User: The target is a helix-turn-helix transcriptional regulator from Bradyrhizobium.

Target sequence: MSAVAAAHLNAALDHVAARFWDPKLSVAAVAREVGISPRYLQRLLVTTGPSFTARVTELRLQRALTLLTGPCDNKRTISDIALEAGFTDISHFNRLFRSRFGDTPRGVRGPG

Starting minibinder: EERERRREELKREFLRLLEELKEAIENNDPEKAEEAFIEFVTLYWKYPDNEELKELVEMAISYLIMKKRRRRRRKR

Computed backbone of the complex, before any changes:
Amino acid sequence: MSAVAAAHLNAALDHVAARFWDPKLSVAAVAREVGISPRYLQRLLVTTGPSFTARVTELRLQRALTLLTGPCDNKRTISDIALEAGFTDISHFNRLFRSRFGDTPRGVRGPG
Amino acid sequence: EERERRREELKREFLRLLEELKEAIENNDPEKAEEAFIEFVTLYWKYPDNEELKELVEMAISYLIMKKRRRRRRKR
């Protein structure tokens, strides 16, 4: 991978890491911030790892896991945690979470 | 063989981040735990096709889950 391509990848990943919680985050917005076309960014991401959507989903799932495994906070519902991580579809979040971590969000949070 | 030094430097960075994650979990500092973990995953993605880093990422996930399930270890 060229030094220029590596710099673009690093910049794009830094932007994703800073904003994945925003449900409006898009490949077009990140590409604009980096100064490259969305098509180039999409190709750069899929040739070096997961797609844009897959990377954003992974970070959102990790935030949800962190929120679920942190200090006890019974005021926050599973839906609240999903929204805070950047998900807008709770049913989709539940399926993705179980698929990624092998247990439901309620199961990971522990016995109530 | 020639890339051994690069691999060791990168592994050292990941192990440092892993220690930061463990300390944050032990201190009940979810904000620090999240920071360390995001650095983990993002760094992993900057070095594609590195199976050693994938293994370290899975260890970091296990530590997060293990804290919730450490009841078995501490409740005996």

All structures here are computed models, and the binding outcomes drawn from them are predictions, not measurements.

What happens when the binder takes N28P, F37L and E58Q?

Model: This variant is predicted to bind about as tightly as the start, which remains the baseline. P28 rests against target P71, which N28 only grazes, and L37 reaches target T66 as well as Q62. Meanwhile, binder Q58 loses the salt bridge to target R100, and binder T42 leaves target L13. The gains and losses may cancel.

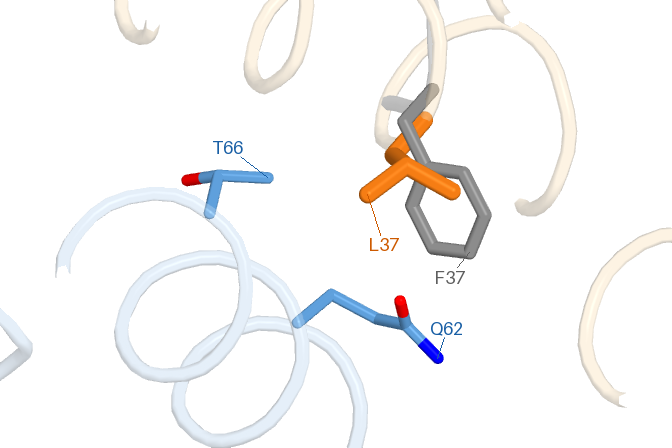
F37L near target Q62 and T66, with the old side chain gray, the new one orange and target residues blue. Each close-up shows one of several predicted models, with close polar atoms joined by dashes; the discussion ignores those that don't recur across predictions.

User: What about I38W, K46H and E58Y?

Model: Predicted binding is far weaker. In the baseline, I38 lies against target F20, K46 touches target N10 and L13 while pairing with D14, and binder E58 pairs with target R100. The variant cannot be placed reliably, so added bulk and lost charge pairs are only possible explanations.

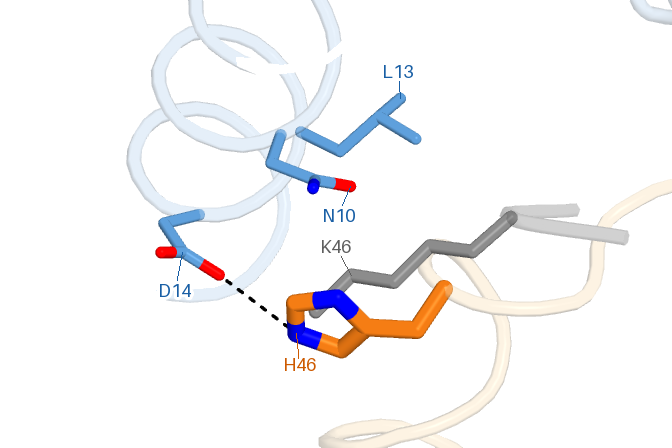
K46H beside target N10, L13 and D14.

User: And I38W with W45D?

Model: This pair is also predicted to bind far more weakly, with no trustworthy pose. W45, on the binder's second helix, covers target L13, R55, E58 and L59. A small, charged aspartate probably suits that partly hydrophobic patch poorly, though I38W could be responsible too.

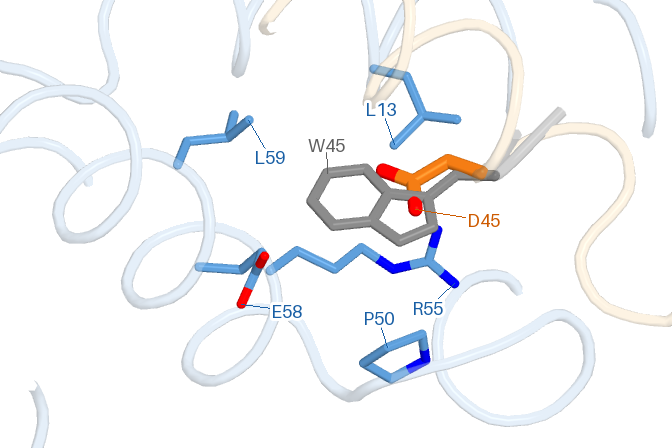
W45D, laid onto the earlier design's pose, with target L13, P50, R55, E58 and L59.

User: How do I38V, V41L and P48S fare?

Model: The variant is predicted to bind more weakly, and is set aside. The original residues touch target F20, L59 and T48, respectively. Serine may loosen the loop that P48 stiffens, or leucine may crowd the interface, but the pose is too uncertain to tell.

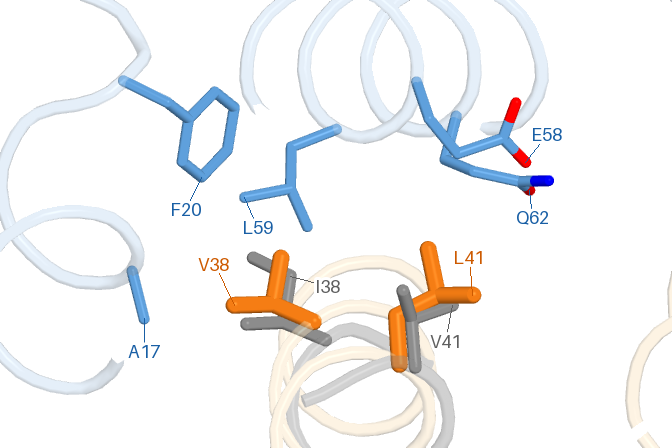
I38V and V41L near target A17, F20, E58, L59 and Q62.

User: What do E26K, E34A and R76Q do?

Model: Together they are predicted to tighten binding, and they form the new baseline. Positions 26 and 76 have no lasting target contact before or after. A34 gives up the salt bridge to target R63 and the contact with T66, but still touches R63. Binder E31 takes over the salt bridge and V41 gains target Q62, which may explain the improvement.

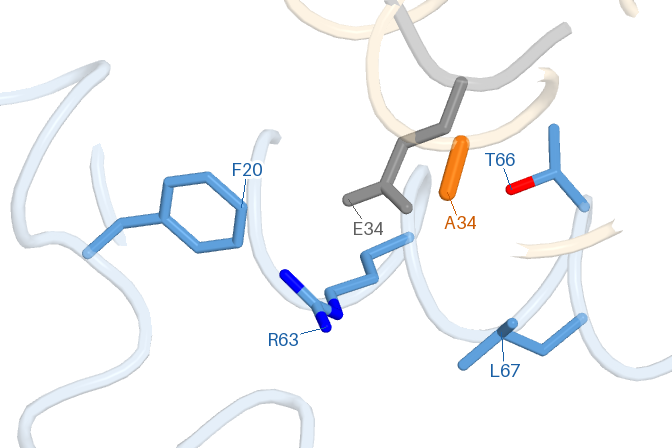
E34A with target F20, R63, T66 and L67.

User: What follows from R5E, F37H and W45H?

Model: This variant is predicted to bind more tightly, so all three are kept. Position 5 stays off the interface. H37 loses target T66 but hydrogen-bonds to Q62. H45 keeps target L13 and L59, exchanges R55 and E58 for V16, and hydrogen-bonds to the L13 backbone. Histidine offers both a flat ring and polar nitrogens, which may suit these mixed surfaces.

The binder also shifts, losing target P71 and the R63 salt bridge, while I38, P48 and I65 gain target T66, P50 and V108, respectively.

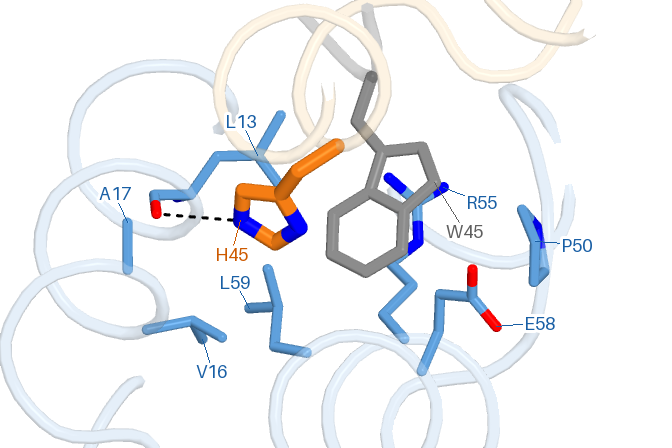
W45H among target L13, V16, A17, P50, R55, E58 and L59.

User: How about H37Y, I38S and K46R?

Model: Far weaker binding is predicted. Y37 keeps the hydrogen bond to target Q62 but leans on L65, and S38 loses target T66. R46 retains the salt bridge to target D14 and adds a hydrogen bond to N10. The larger ring or the polar serine is therefore the likelier cause.

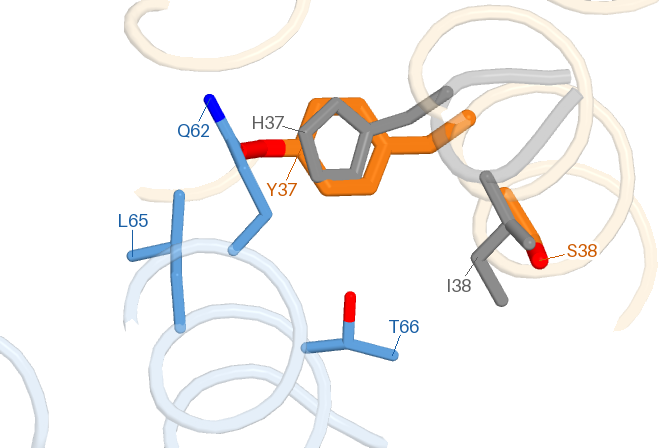
H37Y and I38S with target Q62, L65 and T66.

User: And K46R together with K68Q?

Model: The pair is predicted to bind far more weakly than the baseline. R46 holds target D14 and adds N10 and L13. Q68, on the third helix, trades packing against target R109 for a hydrogen bond to its backbone and contact with T69. Elsewhere, I38 loses target T66, and H45 gains target R55 but loses V16 and the L13 backbone bond. That disturbance may matter more than the local gains.

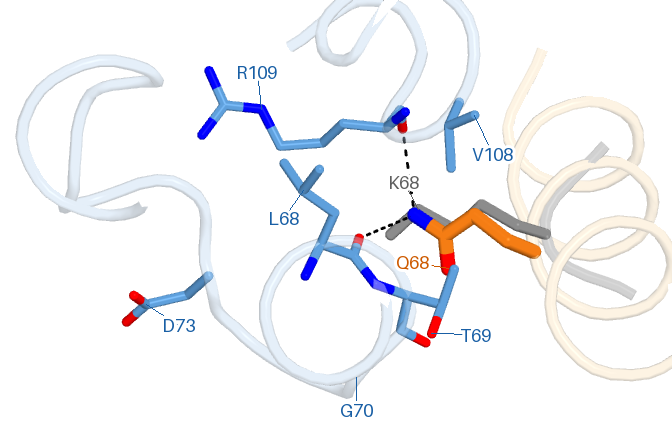
K68Q near target L68, T69, G70, D73, V108 and R109.

User: What is the effect of P48E and R72L?

Model: Predicted binding weakens sharply, and no dependable pose emerges. In the baseline, P48 sits against target P50, while R72 hydrogen-bonds to the backbone of target G107 and V108 and touches G110 and P111. Glutamate lacks proline's rigid ring and leucine's side chain cannot hydrogen-bond, but their effects cannot be separated here.

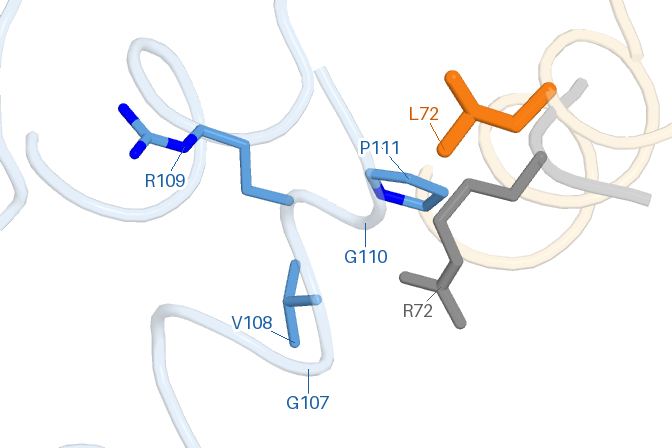
R72L beside target G107, V108, R109, G110 and P111.

User: What about V41S, K46N and P48E?

Model: This combination is likewise predicted to bind far more weakly, with an uncertain pose. It replaces the valine against target Q62, the lysine paired with target D14 and the proline against target P50. Every variant so far that replaces P48 loses ground, suggesting that the proline matters, although it never changes alone.

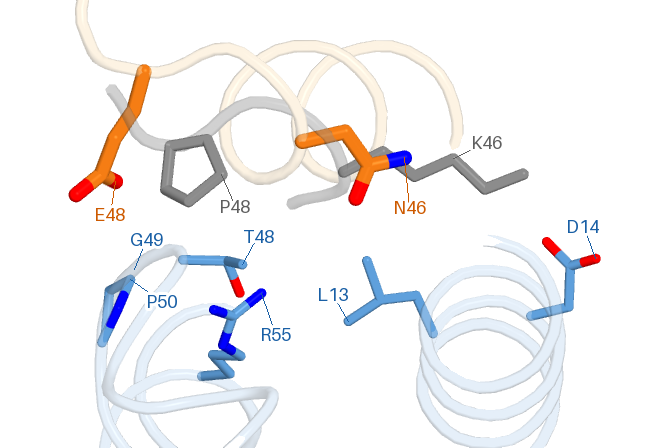
P48E and K46N with target L13, D14, T48, G49, P50 and R55.

User: How does the binder respond to R3K, V41T and L64M?

Model: Predicted binding is essentially unchanged, and the baseline stays. Position 3 makes no stable target contact either way. T41, shaped much like valine, still meets target Q62. M64 only brushes target T66 and T69, whereas L64 sits firmly on T69; a new contact between binder P30 and target P71 may compensate.

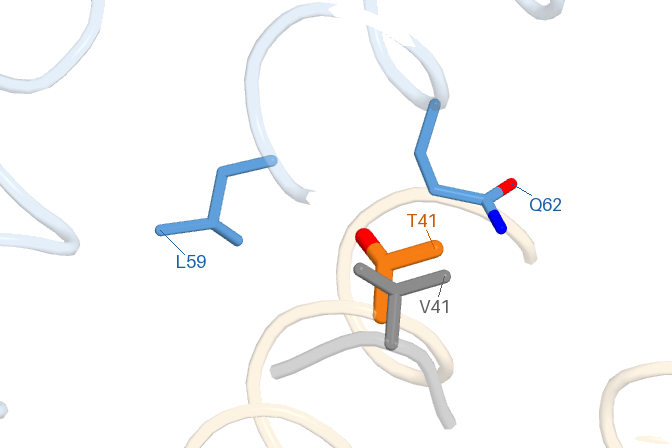
V41T near target L59 and Q62.

User: And Y44H, K46R and R72A?

Model: The variant is predicted to bind more tightly and becomes the baseline. The contacts do not explain why. Neither Y44 nor H44 engages the target steadily, R46 preserves the salt bridge to target D14, and A72 loses arginine's backbone hydrogen bonds and merely skims target P111. The result does suggest that R72 is dispensable and R46 acceptable.

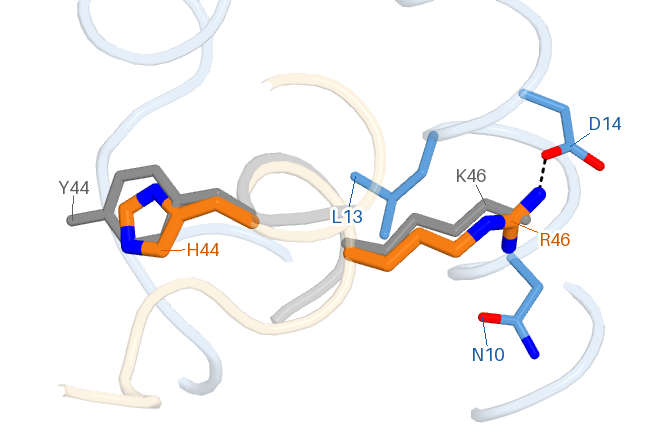
K46R and Y44H with target N10, L13 and D14.

User: What comes of L21I, S62P and K68Q?

Model: They are predicted to weaken binding. Binder positions 21 and 62 have no steady target contacts before or after. Q68 keeps target T69 and R109, moving its backbone hydrogen bond from G70 to R109. Binder R71 and A72 gain target G70 and G110, while H37 loses packing against target Q62. Proline within the third helix may distort it, since its backbone nitrogen cannot donate a hydrogen bond.

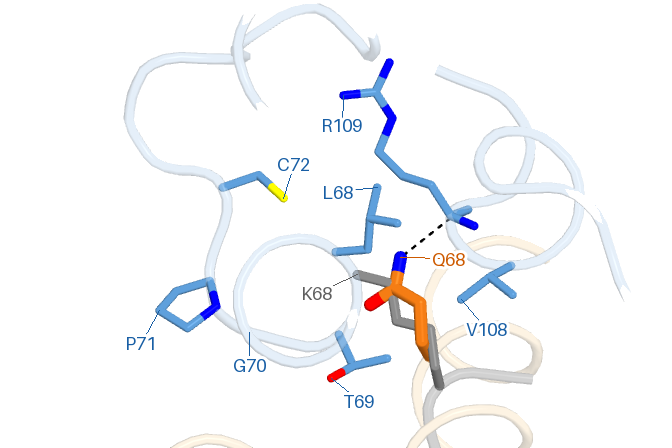
K68Q beside target L68, T69, G70, P71, C72, V108 and R109.

User: How about E31D and I65Y?

Model: Much weaker binding is predicted, without a reliable pose. E31 hardly reaches target P71, whereas I65 nestles against target L65 and V108. Tyrosine may be too large for that hydrophobic site, making I65Y the likelier cause.

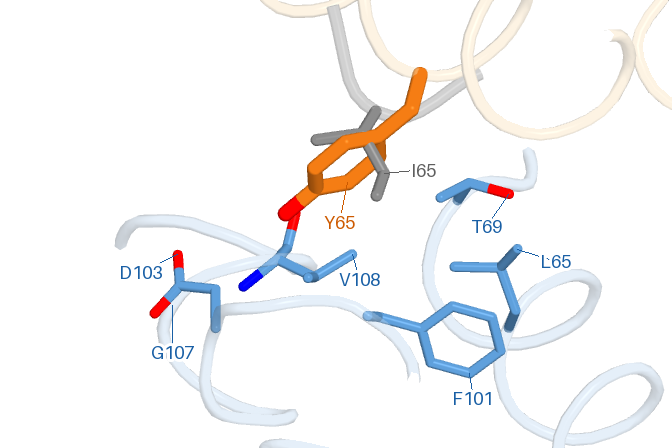
I65Y, laid onto the earlier design's pose, with target L65, T69, F101, D103, G107 and V108.

User: What happens with I38V and R69K?

Model: This variant is predicted to bind more tightly, and both mutations carry forward. The shorter V38 retains only a faint contact with target T66. K69 forms a salt bridge with target D103, which R69 scarcely touches, and binder A72 and Q76 settle against target G110 and P111. Firmer contact at this end of the binder plausibly outweighs the lost packing.

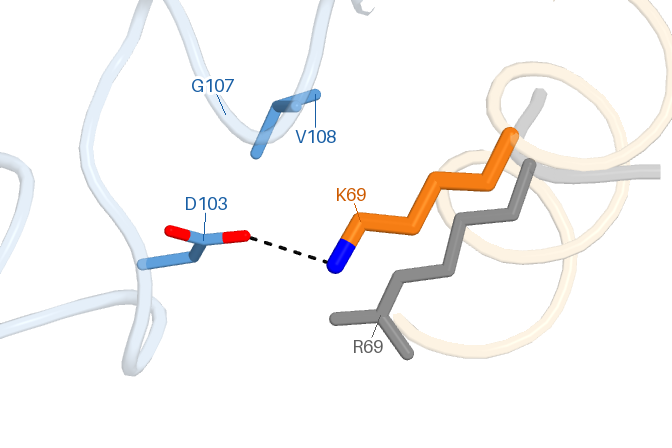
R69K near target D103, G107 and V108.

User: And R7K, F40L and V57L?

Model: Tighter binding is predicted, making this the baseline. Positions 7 and 40 make no steady target contact, and L57 adds only a light touch of target E58 to those with Q62 and R100. Binder H44 now rests on target E58, but H37 and I61 lose packing against target Q62, and R46 against target N10. These changes offer no clear explanation for the gain.

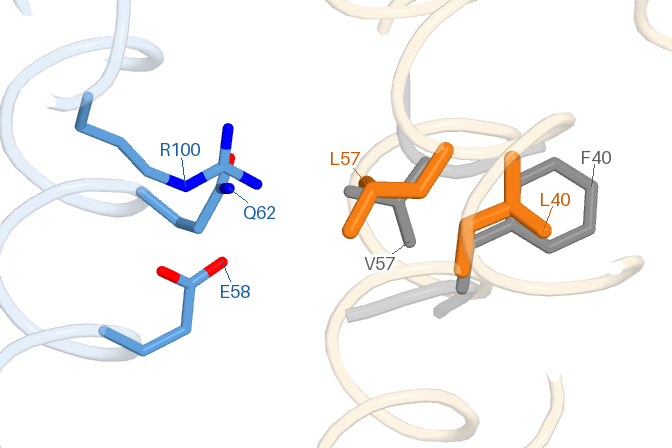
V57L and F40L with target E58, Q62 and R100.

User: What do E31K, L53V and K68Q do?

Model: The variant is predicted to bind about as tightly as the baseline, and is not adopted. Positions 31 and 53 remain without stable target contacts. Q68 keeps target T69 and R109, exchanging the salt bridge with D73 for a hydrogen bond to the R109 backbone, while binder R71 bonds to the backbone of target G70. Glutamine thus seems tolerable here, so its earlier results may depend on the accompanying mutations.

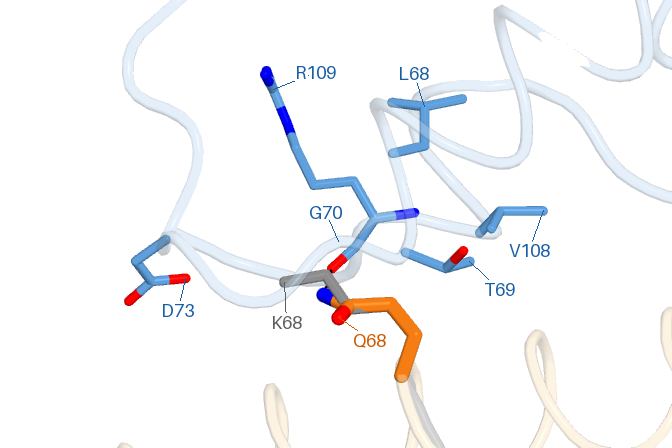
K68Q among target L68, T69, G70, D73, V108 and R109.

User: Which design is best overall?

Model: The baseline reached with R7K, F40L and V57L is predicted to bind far more tightly than the start, with a confidently modelled interface. It also carries R5E, E26K, E34A, F37H, I38V, Y44H, W45H, K46R, R69K, R72A and R76Q.

Final sequence: EEREERKEELKREFLRLLEELKEAIKNNDPEKAAEAHVELVTLHHRYPDNEELKELLEMAISYLIMKKKRRARRKQ

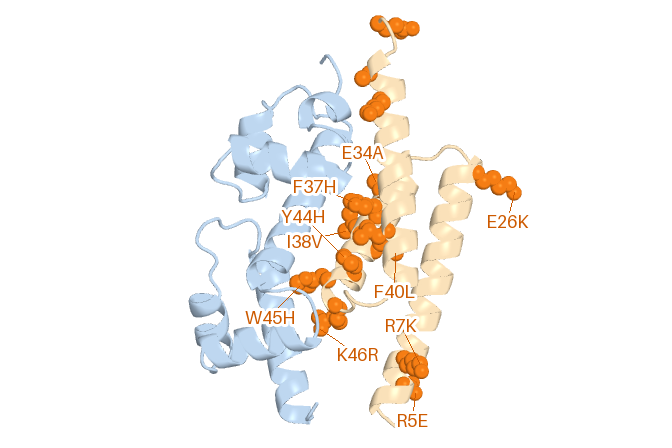
The whole final complex, with the target pale blue, the binder pale orange and side chains that differ from the start as orange spheres.

User: What does this target want from a binder?

Model: On the binder's second helix, the predictions favor histidines that combine packing with hydrogen bonding: H37 at target Q62, and H45 at target L13, V16 and L59. They also favor compact valine or threonine at 41 against target Q62, a positive side chain at 46 for target D14, and the following loop's P48 against target P50.

On the third helix, they favor aliphatic I61, L64 and I65 across target L65, T69, F101 and V108. Beside these, binder E58 pairs with target R100 and K69 with target D103. Position 68 needs to reach target T69 and R109, with lysine also pairing with D73.

The predictions argue against large aromatics at 38 or 65, tyrosine at 37, serine at 38 or 41, aspartate at 45, replacing P48, and proline within the third helix. Because every variant combines mutations, each preference remains an inference.